# Reshaping a nanobody against an AraC-type sugar-binding domain

The starting design is a 122-residue nanobody set against an AraC-type arabinose-binding/dimerisation domain-containing protein from Bacteroidota. Every structure and outcome here is a model's prediction, untested at the bench.

Target sequence: MQAKYNEATVNRPKGDRVIDAPFVQIDVEKYSRQLKKEPAWEKSDRNSITVFKTVGFTMVIMRLHKDASMNNSVDGLLTIQVLEGSIECMVGSKTTTVEKNQLVTLHPEVVHTIRAREDSLLLLTNNIAI

Starting nanobody: QVQLVETGGGLVQAGGSLRLSCAASGNTKRIHVMGWYRQAPGKQRELVAAINKSGRTNYADSVQGRFTISRDNAKNAVYLQMNSLTPEDTAVYFCNAPPRSRDGTVLELEYWGQGTQVTVSS

Backbone model:
Amino acid sequence: MQAKYNEATVNRPKGDRVIDAPFVQIDVEKYSRQLKKEPAWEKSDRNSITVFKTVGFTMVIMRLHKDASMNNSVDGLLTIQVLEGSIECMVGSKTTTVEKNQLVTLHPEVVHTIRAREDSLLLLTNNIAI
Amino acid sequence: QVQLVETGGGLVQAGGSLRLSCAASGNTKRIHVMGWYRQAPGKQRELVAAINKSGRTNYADSVQGRFTISRDNAKNAVYLQMNSLTPEDTAVYFCNAPPRSRDGTVLELEYWGQGTQVTVSS
Repeated sequence: MQAKYNEATVNRPKGDRVIDAPFVQIDVEKYSRQLKKEPAWEKSDRNSITVFKTVGFTMVIMRLHKDASMNNSVDGLLTIQVLEGSIECMVGSKTTTVEKNQLVTLHPEVVHTIRAREDSLLLLTNNIAI
Repeated sequence: QVQLVETGGGLVQAGGSLRLSCAASGNTKRIHVMGWYRQAPGKQRELVAAINKSGRTNYADSVQGRFTISRDNAKNAVYLQMNSLTPEDTAVYFCNAPPRSRDGTVLELEYWGQGTQVTVSS
């Protein structure tokens, strides 16, 4: 299996970050610091980076400013793990607070809203069943 | 690029009804969730309702049972029927459409409308 590297995005050029290989080490603390230093953190209510991506599985580290809010509905099993801070996750009319070291799982196509209660660091994974 | 255009805002008496519309145009292939946020003076922008292409919905507690979100997939349009309005519903209402990632975890730039004012008087 050949290593695969990050493609260009609006916020980053194509580069040498390995995003897929037989073995990939992910230094979450390194990416956490990087996200705070990048211009996107100052220009937006969020910054994020894909740290692993293969067929049917994607892993993203995301920082949110307090009060950042997003709607989503994804095509796979989504997990949202809180590494720092605290968020609200709304599904239907139910709002759940997700604190550090807690996570939620969401089935495909579930419409959800996330709101950061404070500056937060999240690990998101999406797994599409084949 | 996607443009979102809201219509239907205005002044209405308490207890009345209003219907907002939002149409998406441009490269709409990746639009899956559409919805409404609102922002009252001095308050934070808050979710009102959201809907995906399959018709699954999400509502804020404050509007549950009074507001109904619906969509027309052929027109890439979303609608908000607002009933039993109170002065607390007074706000600028924004249409929102985050683009869908096929793998579901990377949120790209979200599209926002310019907003439409809803004012509910006593």

Residues are numbered sequentially along each chain, without an antibody scheme. The nanobody's CDR1 and neighboring framework meet the target's stretch from D67 to S73. CDR2 lies against target G92 and E109 to T113, while CDR3 reaches across the strands carrying target R46, K53 and V60.

Each step makes one or more substitutions in the parent sequence, the best design so far. The parent changes only when a variant beats it.

## Around the three loops

The first step combines T57S in CDR2 with S101L and G104A in CDR3. T57 grazes target G92, and the other two have no steady contact. Against the parent sequence, the trio lowers predicted affinity. L101 settles on target V60, V74 and L124, while S57 brushes target V111 and A104 target S48. That added hydrophobic contact looks useful and leaves the decline unexplained.

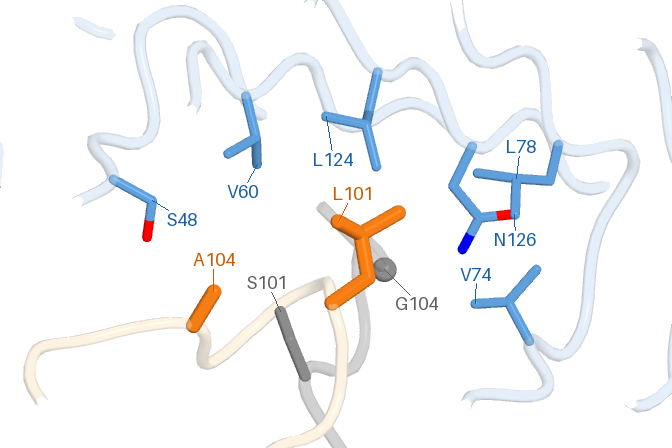
S101L and G104A near target S48, V60, V74 and L124, with the old binder laid onto the new pose, old side chains gray, new ones orange and target residues blue. Dashes in these pictures mark polar contacts in a single prediction; the text goes by what most predictions agree on, which may be fewer bonds.

Next come H32Y, N58L and G104H. H32 rests on target S73 and hydrogen-bonds to E109, N58 bonds to target T113 and the backbone of M90 and G92, and G104 is free. Swapping these in is expected to leave a weaker binder. Y32 keeps the E109 bond, and H104 makes only glancing contact. L58 lies against target M90 to G92 and V111 to T113, but leucine cannot replace the amide's hydrogen bonds, one plausible cost.

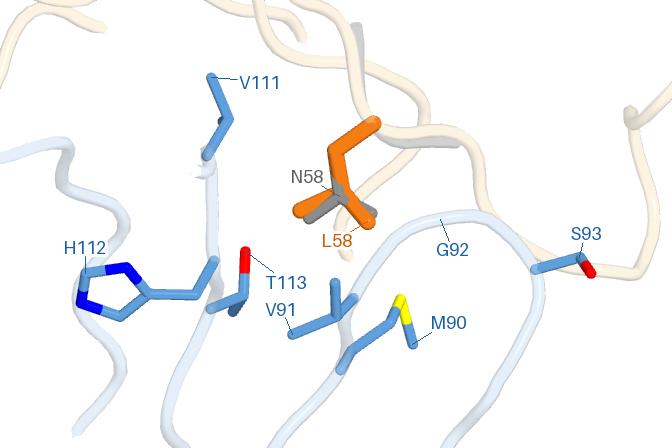
N58L beside target M90, G92, V111 and T113.

R56N and P98V replace a CDR2 arginine leaning on target E109 and a CDR3 proline resting on target N71. This variant is predicted to bind more strongly and becomes the parent sequence. N56 hydrogen-bonds to the backbone of target E109, while V98 only skims target N71 and N72. A short amide may suit this loop's exposed backbone, though either substitution could be responsible.

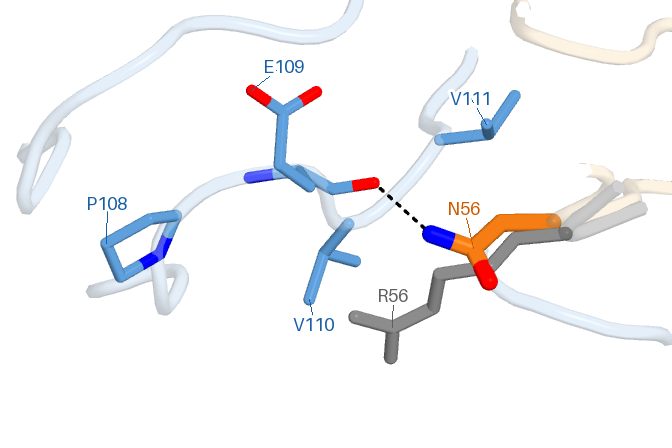
R56N beside target P108 to V111.

R100Y alone changes a CDR3 arginine that forms salt bridges with target D75 and E109. The binder bearing it sticks worse than the parent in the model. Y100 hardly reaches either acid, and binder H32 also loses its E109 bond. This acidic spot probably needs a positive charge.

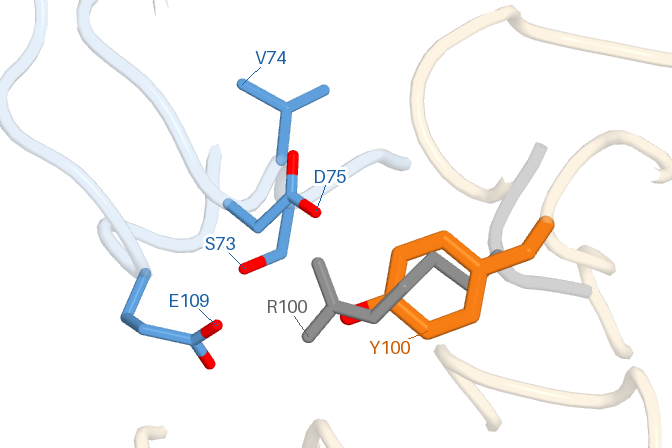
R100Y near target D75 and E109.

## The polar surface around target N71 and S73

V33 sits on target N72 and S73, while binder E108 has no steady partner. Introduce V33I and E108I, and you get a steep decline in predicted binding. I33 extends its contact to target N71, I108 remains unengaged, and binder R100 stops resting on target D75. These modest changes do not explain so large a drop.

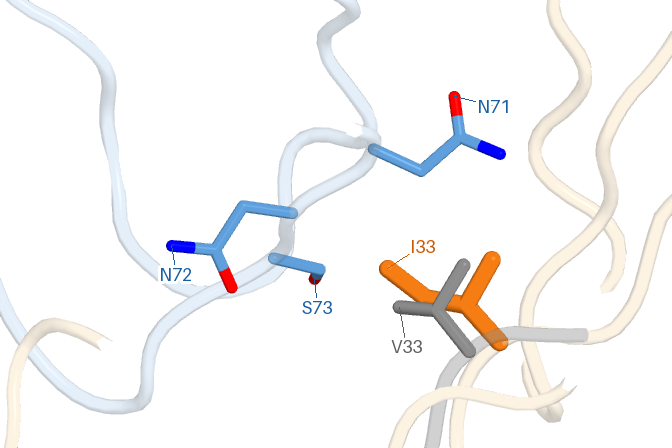
V33I against target N71, N72 and S73.

The next step makes N52I, N56Y and T105S. N52 hydrogen-bonds to target S73 and the E109 backbone while touching V111. N56 bonds to that same backbone, and T105 rests on target T58. Predicted affinity falls sharply relative to the parent. The model cannot place this variant reliably, perhaps because both CDR2 amides are gone.

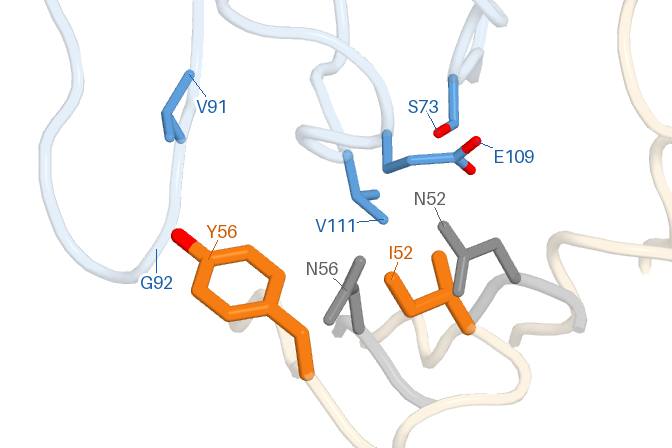
N52I and N56Y near target S73, E109 and V111.

H32N, A50V and Y59F alter the histidine at target S73 and E109, an alanine against target N71, and a tyrosine paired backbone to backbone with target G92. Together they lower computed affinity from the parent's baseline. N32 bonds to target S73 and its backbone, but V50 and F59 make only faint contact, and binder Y37 loses its bond to target S69. The extra bulk at position 50 may nudge this face out of position.

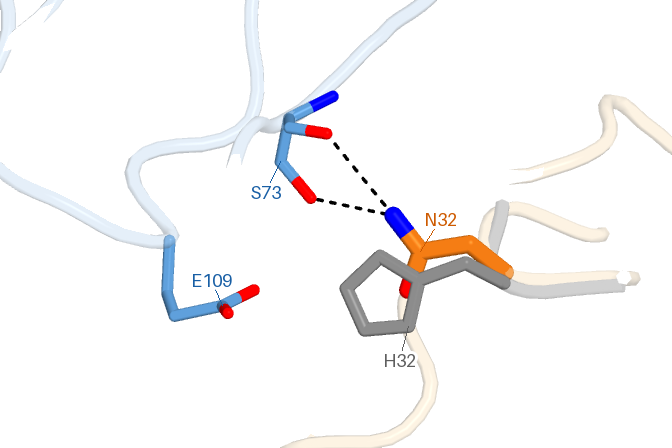
H32N near target S73 and E109.

N52R, V98Y and G104H enlarge three residues: the asparagine bridging target S73 and E109, the valine skimming target N71 and N72, and a glycine whose backbone now bonds to target N126. Swapping them in is predicted to give a much weaker binder. No dependable pose emerges, so crowding is only a guess.

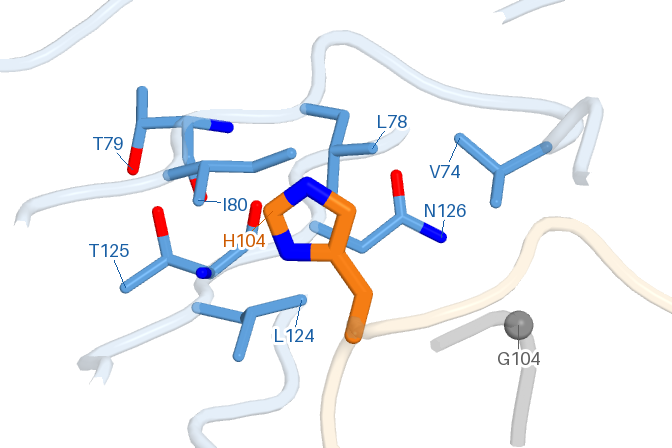
G104H near target L78, L124 and N126, with the variant laid onto the earlier design's pose.

N52F changes only that bridging asparagine. The variant is computed to bind far less strongly than the parent, again without a trustworthy pose. Isoleucine, arginine and phenylalanine have now all accompanied this result, suggesting that the site needs asparagine's compact shape and hydrogen bonds.

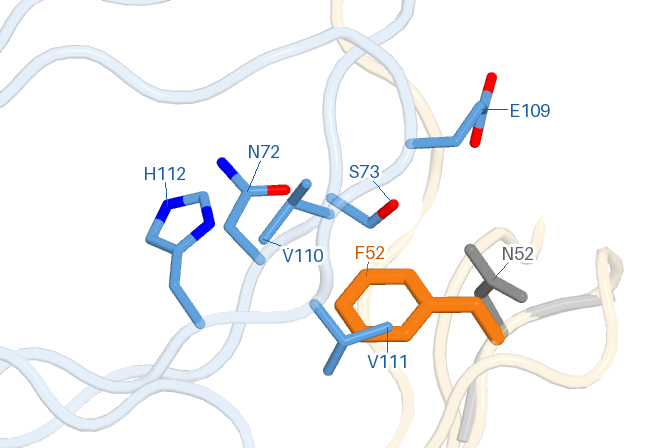
N52F near target S73, E109 and V111, with the variant laid onto the earlier design's pose.

A50M and T105R lengthen the residues touching target N71 and T58, respectively. The binder bearing both is expected to stick far worse. M50 still meets N71, and R105 bonds through its backbone to target N126, but binder V33 lifts off target N72 and S73. Methionine may wedge that surface open, or arginine may fit poorly near target K53.

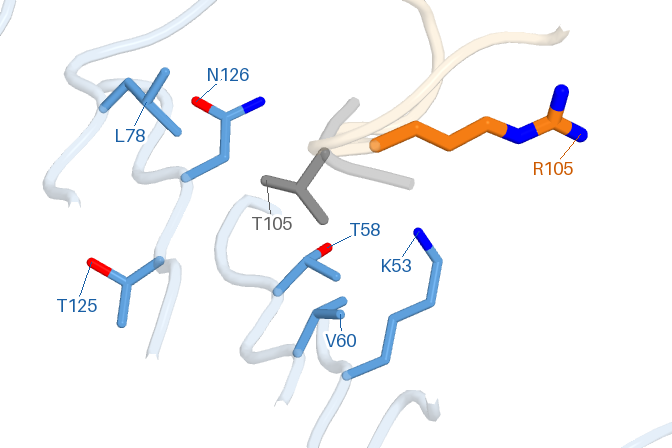
T105R near target K53, T58 and N126.

Now H32N is made alone, replacing the histidine that contacts target S73 and E109. Introduce it and there is essentially no shift in predicted binding, so the parent stays. N32 bonds to the side chain and backbone of S73, apparently an even trade for the E109 bond. This points to A50V or Y59F as the trouble in the earlier trio.

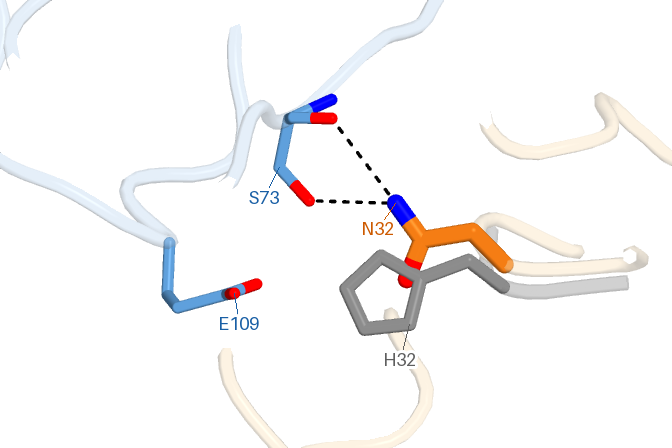
H32N on its own beside target S73 and E109.

## CDR3, the target's sheet and the acidic edge

A50V returns with N96F and L107I. A50 rests on target N71, N96 grazes it, and L107 lies on target M62. With the parent as reference, modelled affinity decreases. V50 and F96 both press on N71, V50 reaches target V111, and I107 adds target V60. However, binder Y59 loses its backbone bond to target G92, and E110 its salt bridge to target R46. Every variant enlarging A50 has fared worse, though none changes it alone.

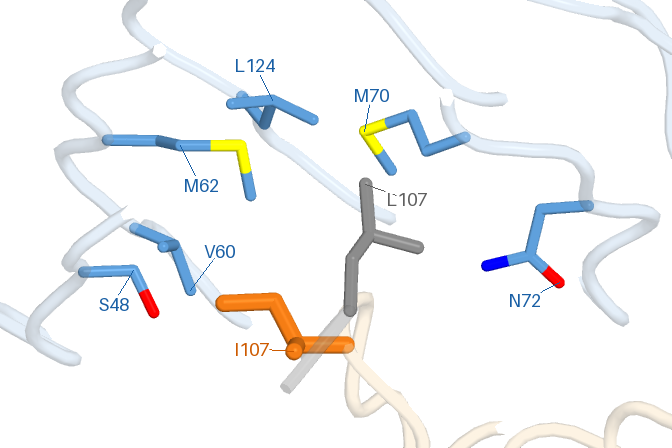
L107I near target V60 and M62.

S54R, T105P and V106L change an unengaged CDR2 serine, the threonine on target T58 and a valine just reaching target V60. They raise predicted affinity above the parent's, and all three are carried forward. R54 forms a salt bridge with target E109. P105 nestles against target V60, L78, L124 and N126, and L106 covers target S48, I49 and V60. Both charge pairing and burial of a hydrophobic patch could contribute.

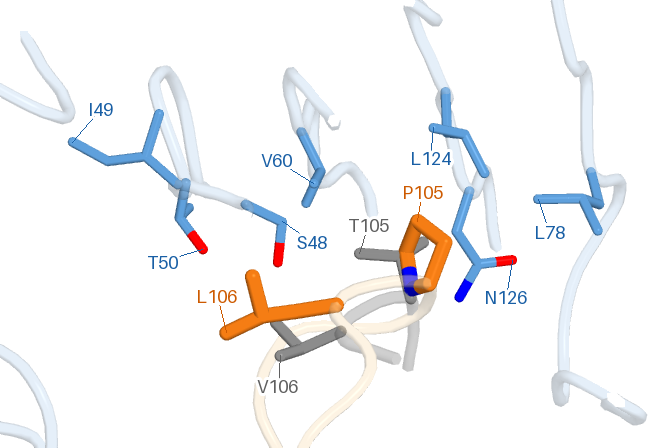
T105P and V106L against target I49, V60, L78 and L124.

R100Y is tried on this new parent, where R100 touches target D75 and pairs with E109. Swapping it in is expected to leave a far weaker binder. Y100 hydrogen-bonds to D75, but the salt bridge is gone. Even with R54 present, the charge at position 100 appears to matter.

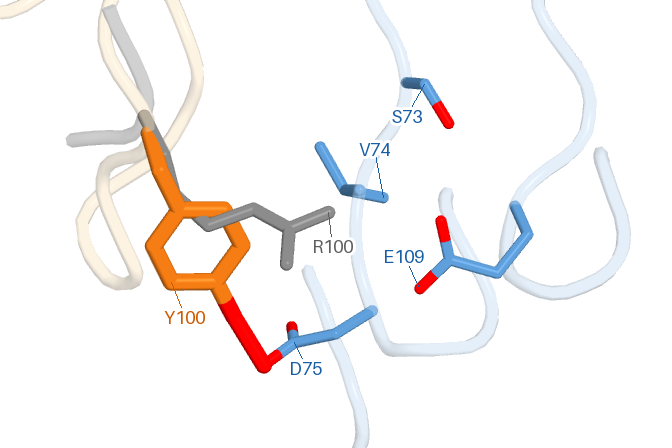
R100Y in the updated parent, near target S73, D75 and E109.

H32N also returns, with H32 still contacting target S73 and E109. The variant is predicted to bind more strongly and becomes the parent sequence. N32 makes the same S73 bonds as before, while binder N56 regains the target E109 backbone and L109 meets target V10. With R54 now attending to E109, the histidine's bond may be easier to spare. A neutral substitution can be worth retesting once its surroundings change.

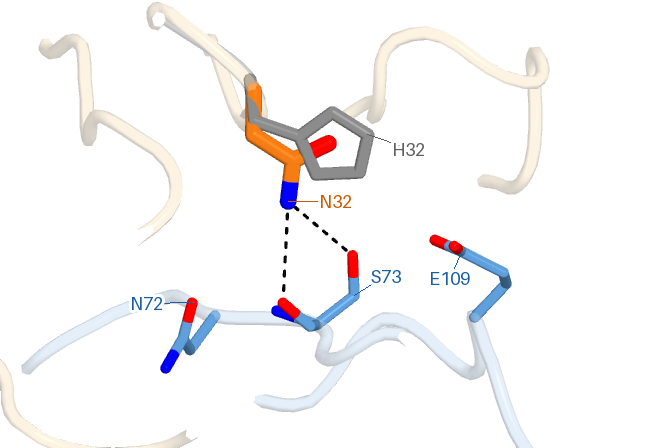
H32N in the updated parent, beside target N72, S73 and E109.

## CDR3 and the target's N-terminal loop

T57S, V98A and R102A trim three side chains. T57 brushes target V111, V98 skims target N71 and N72, and R102 bonds through its backbone to target K53. The binder bearing them sticks far worse in the prediction. S57 and A98 remain marginal contacts and A102 keeps the backbone bond, but binder E108 lets go of target T9, V10 and N11. The trimmed residues may help hold CDR3 in shape.

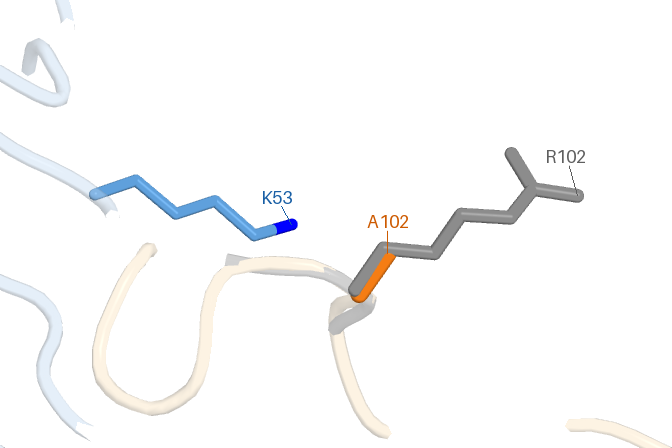
R102A beside target K53.

R102P, P105D and L109M alter the residue bonded to target K53, the proline on target V60, L78 and L124, and the leucine on target V10. Introduce them and predicted binding declines. P102 retains the backbone bond, but M109 has no steady partner. D105 leaves the hydrophobic patch for salt bridges with target R12 and R17 and a bond to the T50 backbone. These polar contacts probably fail to repay the lost packing.

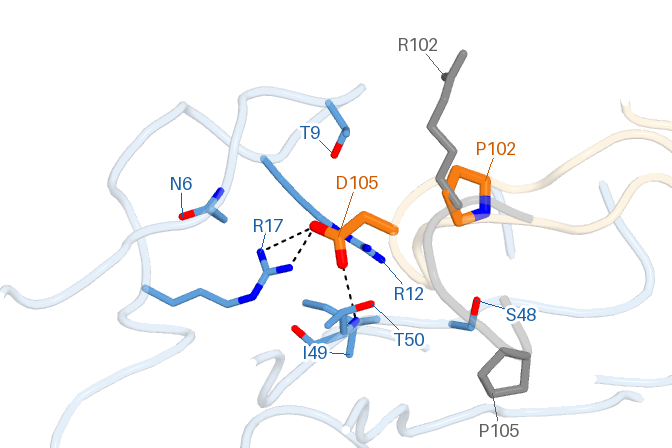
P105D and R102P with target R12, R17 and T50, the old binder laid onto the new pose.

## What this target wants

The best design carries H32N, S54R, R56N, P98V, T105P and V106L. Its interface is modelled with confidence, and its predicted binding is far better than that of the start.

Final nanobody: QVQLVETGGGLVQAGGSLRLSCAASGNTKRINVMGWYRQAPGKQRELVAAINKRGNTNYADSVQGRFTISRDNAKNAVYLQMNSLTPEDTAVYFCNAVPRSRDGPLLELEYWGQGTQVTVSS

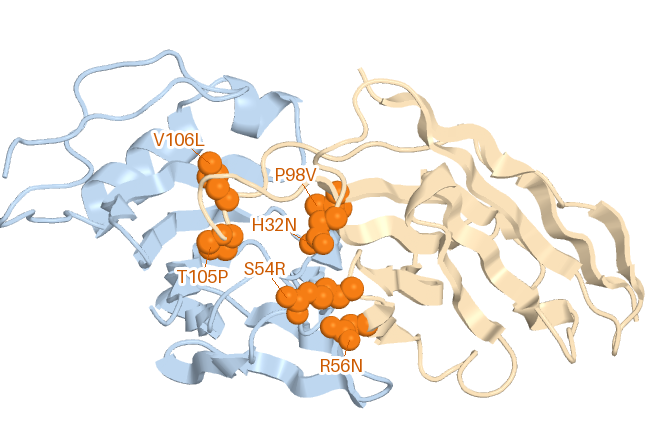
The whole final complex, with the target pale blue, the binder pale orange and side chains that differ from the start as orange spheres.

The predictions favor compact hydrogen-bonding side chains on the target's polar face: binder N32 at target S73, N52 between target S73 and E109, N56 at the E109 backbone, and N58 at target M90, G92 and T113. They also favor positive charge near target E109, supplied by R100 and R54. The evidence is clearest for N52, R100 and, in the later parent, N32, since those positions were changed alone.

On the target's V60, L78 and L124 patch and the adjoining strand, the predictions favor nonpolar residues such as binder P105 and L106. Around them, binder D103, E108 and E110 pair with target K53, R12 and R46, while framework Y37 and Q44 hold target S69, N71 and D67.

The predictions argue against bulky or hydrophobic replacements for N52 and against tyrosine in place of R100. More tentatively, they discourage enlarging A50 or putting a charge at position 105. Extra contacts alone are a poor guide here, since several variants gain them and are still predicted to bind worse.